A binder to Jg12165, a protein from Satyrini butterflies, faces a broad, largely hydrophobic site built from helices and strands, with charged and polar groups scattered through it. The problem is to cover the greasy surface without crowding it or stranding a charge. All structures and outcomes here are computed, not measured.

Target sequence: MKSALVFCLLGLAGAYALPSSEVTPTQNRIVDYWLINAIEVLTQWIKERGLDPVEIDREFEYVLFDGLIEIAGFVEKLQFKGASNINIDNLYYNMVLGRLDINLVIPELWLEVGNSRTKVAFGDFKADLEINGGIILSNIRIAGDAILKLYGGSVYITNINPKFSIERIEASLTVLESGQDYSDRVREFFNERIPALLNTYENEINTIIGEQIKGAINRWWR

Starting binder, which contacts the target through two helices: DKKFKKFLEKFIIKIAFKLHILIQLLIIFFIPKDNSDDDDDDDDESDEKLFKIVLLVGAKLNKKLD

Folding the sequences together gives this model.
């Protein structure tokens, strides 16, 4: 779920919450400055802690829906890079309207795995998947507006209209399923078909993202 | 502030792993081993079913990963 990034921003905001009733030198820019600082502190902490790139070796086993779906396997040298490089293309708070306009971009997000094997059972369907290589996501953008109420370090969203997009997906994966090579089909799927699906279902995706952000922020502060 | 830093570390690791699992689920349910069954050849309907299946499994896994 993408709401985990919102939780990180909320946690950082809590650490640097604005005073409840007083303003700093430019009231129109207090929220802008506060949010920009929060993002910069968050990204700096990620870099200082060596969490970009982060490397994971992990085994897993999940049984879902009373055994209908069983998923088990491992990942070796799973690397996740680029999440701490956030460009702020727009961030503006209109105090008269209580509206925050944002446009945040991750220029390049890289997910790579040295080796991964996953076995899935779904009823009579079985799959045995071996993967190595990577996917690059270019210009992951969340833009839009939200109507906010700010109460002494508390944030409440009354309305939100996000727009999520990814400009380009570049997959370079070796994919074997039960020994059979699907690498070219997988590359075409991620490079071409997934972007088309994101475009076709843009409104549904944006609605889901908006509800997750609104719920997470409003529940955290209430 | 050690609690927030530990939370952030777990959060980043969790996102990376969840994204990889999502990628694997997309691959598994989209790339059929053998299309000889041919009981449904509508790409739009097939994509919608795949998308719904991935979302459902992803939501269930998200609960287990927490």

Mutated positions always belong to the binder, and their contact partners to the target.

Trial 1. What does L8->I/A16->R/F17->P/I28->V do to the first helix? L8 rests on target L42, W45 and I46, A16 on F80, F17 on R58, F60, Y62 and V75, and I28 on V120, F125, A127 and L129.

Result: The variant ranks worse, with no reliable pose. Proline may disrupt the helix, and arginine may suit the greasy spot by target F80 poorly, but neither is tested alone.

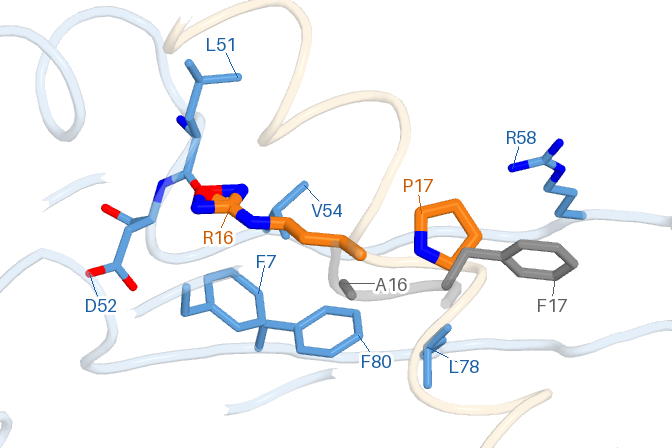
A16->R and F17->P near target V54, R58 and F80, with old side chains gray, new ones orange and target residues blue. Each close-up shows one of several predicted models, with close polar atoms joined by dashes; some don't hold up in repeat predictions, and the text doesn't count them.

Trial 2. How does F17->I/I27->T/L61->V fare? F17 lies against target F60 and its neighbors, I27 against L129, V186 and F190, and L61, in the second helix, against Y62, L64 and I71.

Result: Predicted affinity is lower, and the binder's placement is uncertain. One plausible cost is threonine's hydroxyl among the nonpolar partners of position 27.

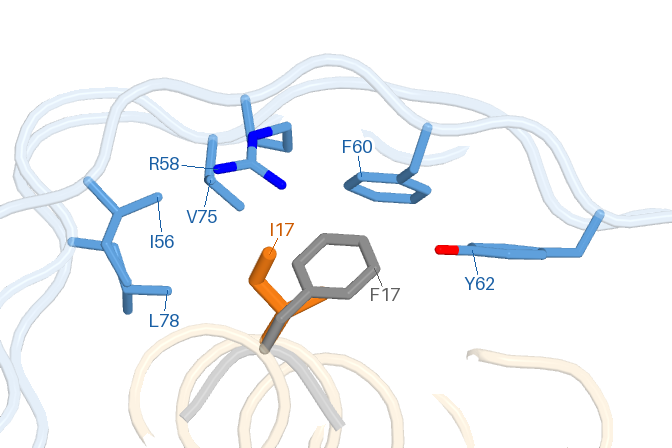
F17->I beside target R58, F60 and Y62.

Trial 3. What follows from I13->V/Q24->V/F29->G? I13 touches target V54 and I56, Q24 hydrogen-bonds to S116 and T118, and F29 meets F122.

Result: The set is predicted to be neutral and is not kept. V13 retains target I56, V24 packs against T118 and L129 without hydrogen bonds, and G29 loses steady contact. The lost interactions may be dispensable, or offset by gains elsewhere.

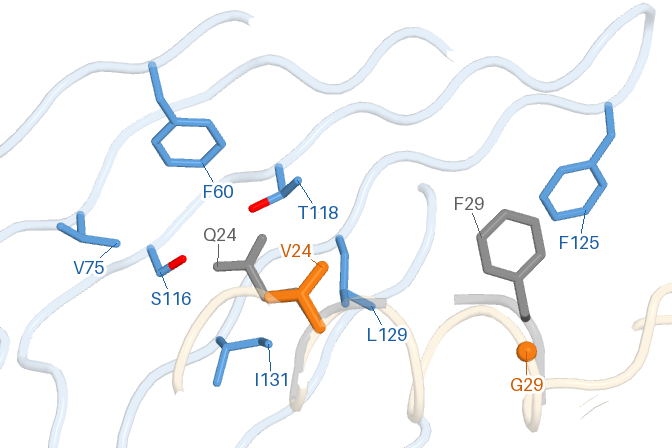
Q24->V and F29->G with target S116, T118 and L129.

Trial 4. Where does F4->Y/I28->T/P32->K/D34->E lead? F4 contacts target L12 and I28 the strand patch around V120, while P32 grazes Y182 and D34 has no regular partner.

Result: It ranks better and becomes the best design so far. Y4 loses steady contact, T28 keeps target V120 and F125, K32 lies against F122 and F125, and E34 forms a salt bridge with R185. Glutamate's reach and the removal of a helix-straining proline could both contribute.

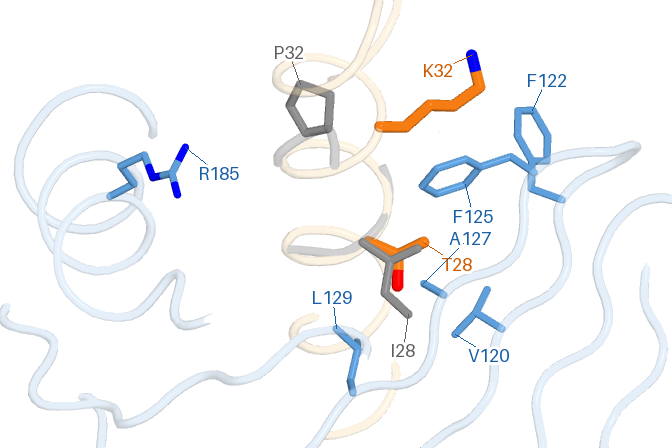
I28->T and P32->K near target V120, F122 and F125.

Trial 5. What is the effect of L8->E/F11->Y/H20->S? In the updated model, L8 touches target L9 and W45, F11 has no steady partner, and H20 sits on V75, L78 and V113.

Result: The ranking is about the same, so nothing carries forward. E8 only brushes target W45, Y11 remains unpartnered, and S20 keeps just L78. New contacts, such as binder F7 with target W45, may compensate.

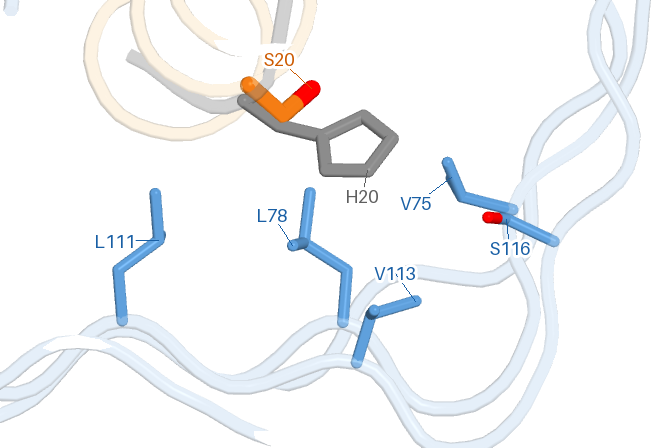
H20->S beside target V75, L78 and V113.

Trial 6. What happens with L25->A/I31->V/N35->D? L25 contacts target I71, I31 contacts E177 and Y182, and N35 hydrogen-bonds to Y182.

Result: This combination is predicted to be deleterious and yields no dependable pose. Shortening two nonpolar side chains may loosen the packing, and aspartate could be repelled by target E177.

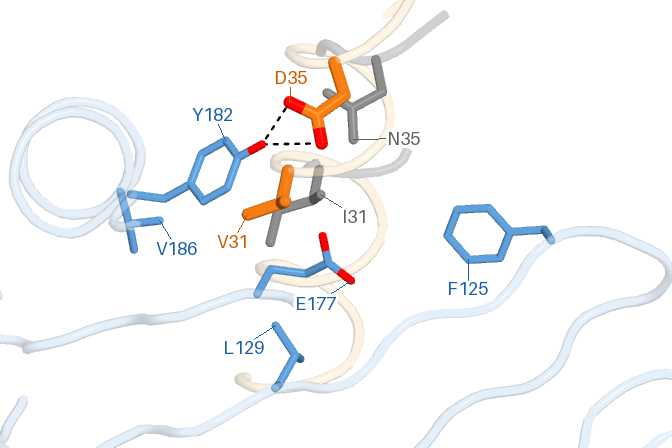
I31->V and N35->D near target E177 and Y182.

Trial 7. How does the site respond to I27->F/I31->L/E34->Y? I27 nestles among target L129, I131, V175, V186 and F190, I31 meets E177 and Y182, and E34 pairs with R185.

Result: Predicted affinity is far lower, and no trustworthy pose emerges. A phenyl ring may overfill the pocket at 27, while tyrosine cannot supply the salt bridge at 34.

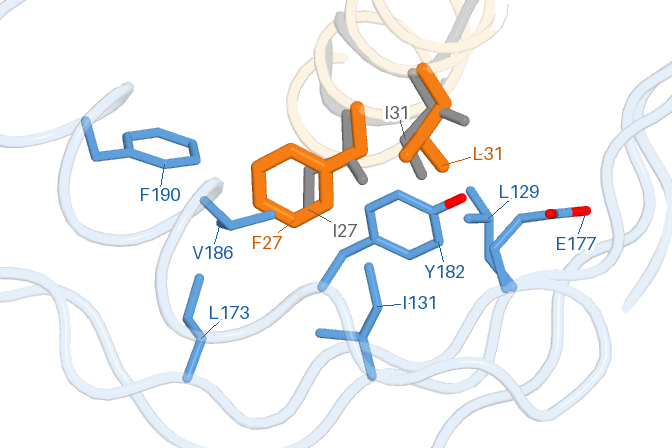
I27->F and I31->L among target L129, Y182, V186 and F190.

Trial 8. What comes of L8->A/N35->Q/L56->F? L8 touches target L9 and W45, N35 bonds to Y182, and L56 skims F65.

Result: The mutations are predicted to be neutral together and are set aside. A8 barely reaches target L42 and W45, Q35 hydrogen-bonds to E177 and Y182, and F56 packs against F65. Gains and losses may cancel, though trial 5 also suggests that leucine at 8 is replaceable.

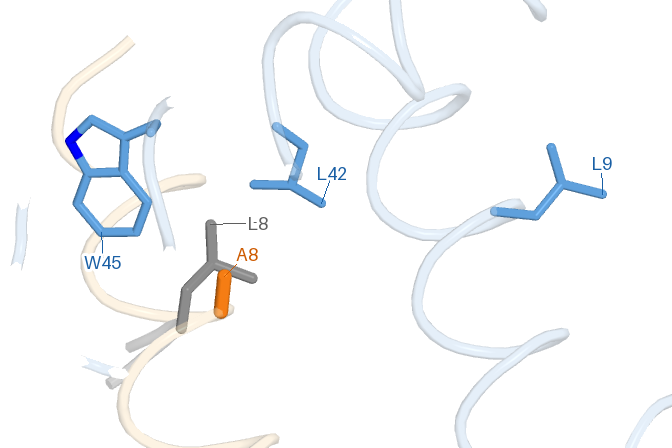
L8->A near target L9, L42 and W45.

Trial 9. How does I27->R/K32->N/V57->Q compare? I27 occupies its nonpolar pocket, K32 lies on target F122 and F125, and V57 touches F65.

Result: It ranks far lower, without a credible pose. Burying arginine's charge at 27 is a likely cost, although the other mutations also put polar amides where carbon chains meet aromatic rings.

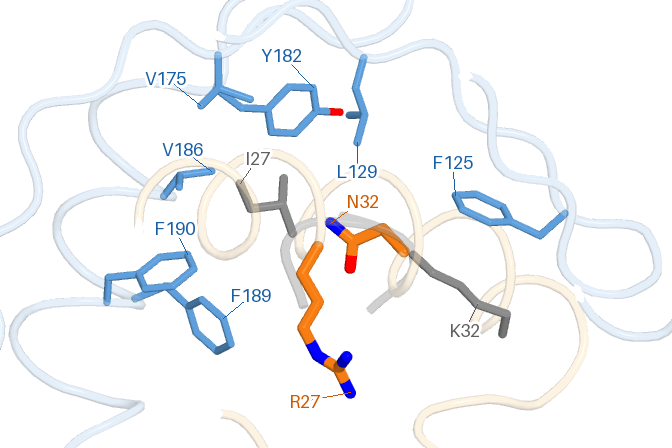
I27->R and K32->N, overlaid on the earlier design's pose, near target F125, V186 and F190.

Trial 10. What does A16->V/I21->Q/D47->E/L61->I bring? A16 contacts target F80, I21 contacts F60, D47 forms a salt bridge with R193, and L61 touches L64.

Result: The design ranks worse. V16 adds target V54 and I56, E47 keeps the bridge and adds L197, and I61 retains L64, but Q21 scarcely meets F60. Weaker packing at 21, along with contacts lost elsewhere, may outweigh the additions.

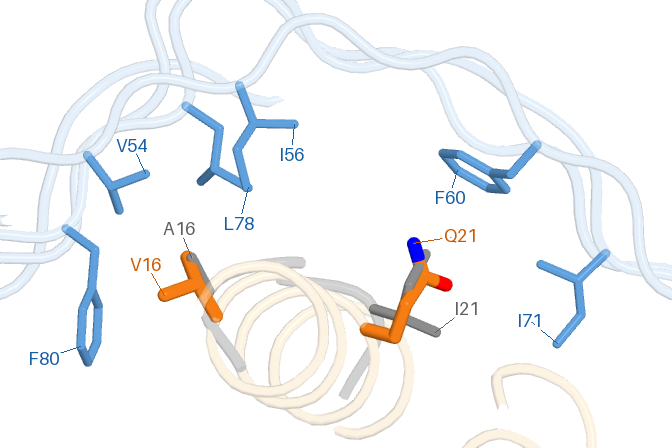
A16->V and I21->Q near target V54, I56, F60 and F80.

Trial 11. What changes with K5->E/F30->L/K60->E? K5 rests on target W45, F30 on R185, V186 and F189, and K60 on F65.

Result: Predicted affinity is far higher, making this the best design so far. E5 forms a salt bridge with target R49, L30 keeps V186 and F189, and E60 packs on L64 and F65 while hydrogen-bonding to the F65 backbone. The charge reversals plausibly improve polar pairing, but their effects cannot be separated from leucine's.

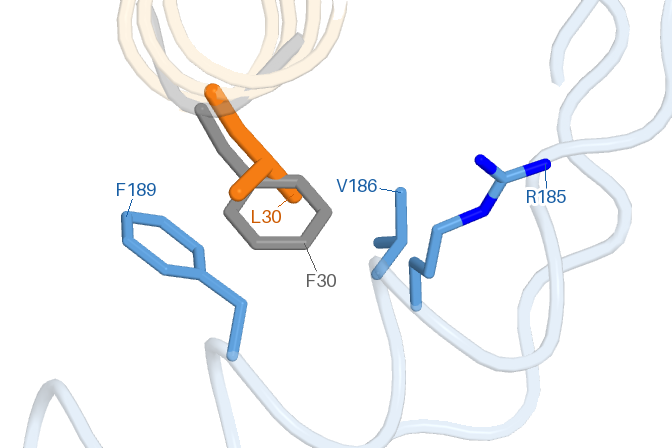
F30->L beside target R185, V186 and F189.

Trial 12. How does E5->N/F7->P/I21->M turn out? E5 pairs with target R49, F7 touches K2, and I21 contacts F60 and I71.

Result: It ranks lower. N5 holds target R49 by a hydrogen bond instead of a salt bridge, P7 has no steady contact, and M21 loses I71. Weaker charge pairing, reduced packing and proline in a helix could each matter.

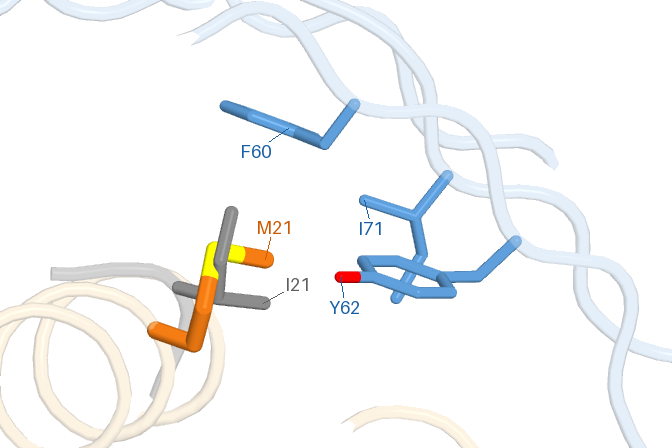
I21->M with target F60, Y62 and I71.

Trial 13. What about T28->A/L61->Q/L65->I? T28 meets target V120 and F125, L61 meets L64, and L65 meets Y62.

Result: The set is predicted to be deleterious. A28 keeps only target V120, Q61 loses steady contact, and I65 stays on Y62. Alanine may be too small to cover the patch, and binder hydrogen bonds to target R193 and Y201 also disappear.

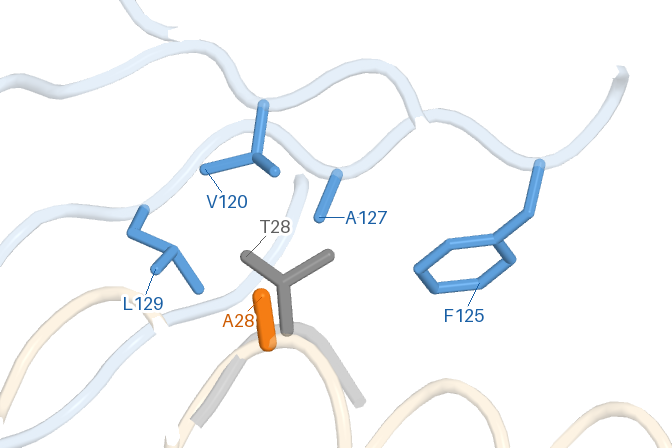
T28->A beside target V120 and F125.

Trial 14. Where does L30->Y/E48->W/L61->N rank? L30 contacts target V186 and F189, the E48 backbone hydrogen-bonds to Y201, and L61 touches L64.

Result: Lower than the best design so far. Y30 trades target V186 for R185, W48 spreads over Y201, E204 and I205, and N61 only grazes L64. The bulky rings may shift the fit, since binder I23 also loses target F190.

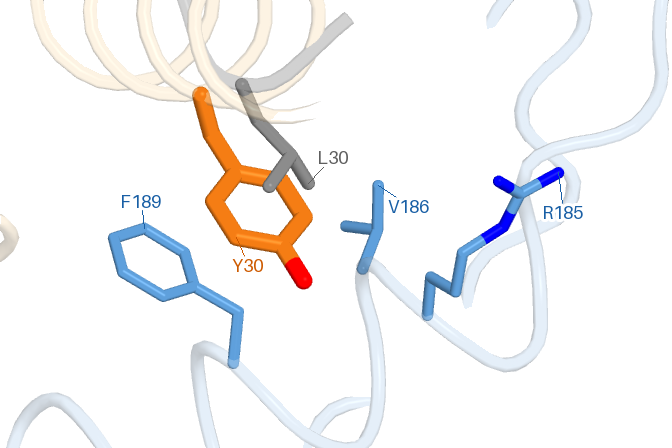
L30->Y near target R185, V186 and F189.

Trial 15. What is the outcome of L8->R/F17->E/I27->Y/F29->W? L8 touches target I46, F17 covers R58, F60 and Y62, I27 sits among L129, V175, V186 and F190, and F29 has no steady partner.

Result: The variant ranks far worse, and its pose is unresolved. Tyrosine may be too large and polar for position 27, in keeping with the other replacements there, though each comes with additional mutations.

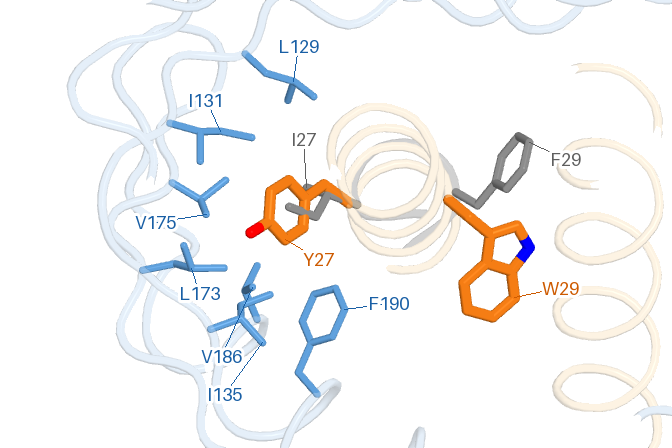
I27->Y and F29->W with target L129, V175, V186 and F190.

Trial 16. What does K3->D/F17->Q/L61->V do? K3 has no regular partner, F17 lies on target R58, F60 and Y62, and L61 touches L64.

Result: Predicted affinity is higher, and the mutations are kept. D3 remains unpartnered, Q17 hydrogen-bonds to target R58, and V61 barely reaches L64. Binder H20 gains target F60 and a hydrogen bond to S116. A neutral amide may suit the arginine while leaving room for H20. The earlier setbacks involving position 17 all include other disruptive candidates, so they do not establish a need for phenylalanine.

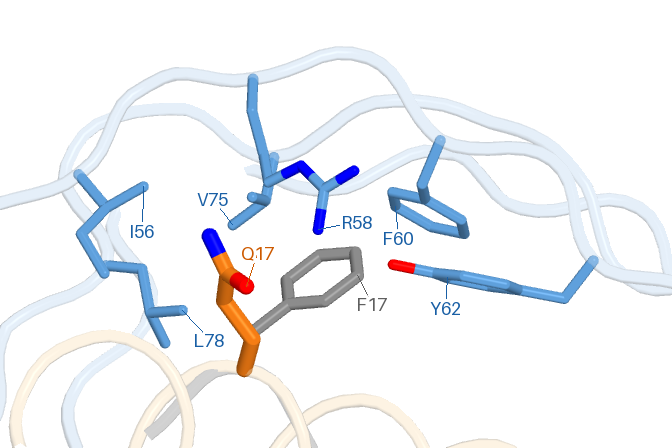
F17->Q beside target R58, F60 and Y62.

The best design overall combines the mutations of trials 4, 11 and 16. It ranks far better than the start, and its interface is predicted with confidence.

Final sequence: DKDYEKFLEKFIIKIAQKLHILIQLLITFLIKKENSDDDDDDDDESDEKLFKIVLLVGAEVNKKLD

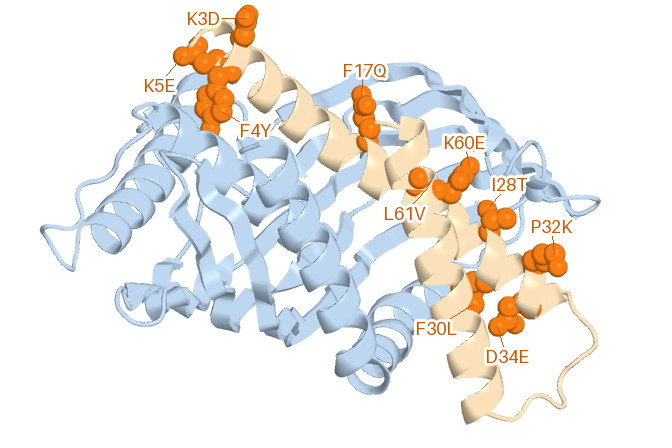
The final complex, with the target pale blue, the binder pale orange and side chains that differ from the start as orange spheres.

The predictions favor a long helix with a closely fitted nonpolar face, although no mutation is tested alone. Binder I27 against target V175, V186 and F190 is the strongest candidate for an anchor. Around it, the favored choices are I21 on target F60 and I71, T28 on V120 and F125, L30 on V186 and F189, and I31 on Y182. The second helix adds hydrophobic cover, including F51 on target Y201 and I205.

Polar groups are favored where they find partners: binder E5, E34 and D47 with target R49, R185 and R193, Q17 with R58, and E60 with the F65 backbone. Positions 8, 20, 24 and 29 appear more forgiving. The predictions argue against aromatic, polar or charged replacements at 27, against giving up isoleucine at 21 or 31, and against proline within the first helix.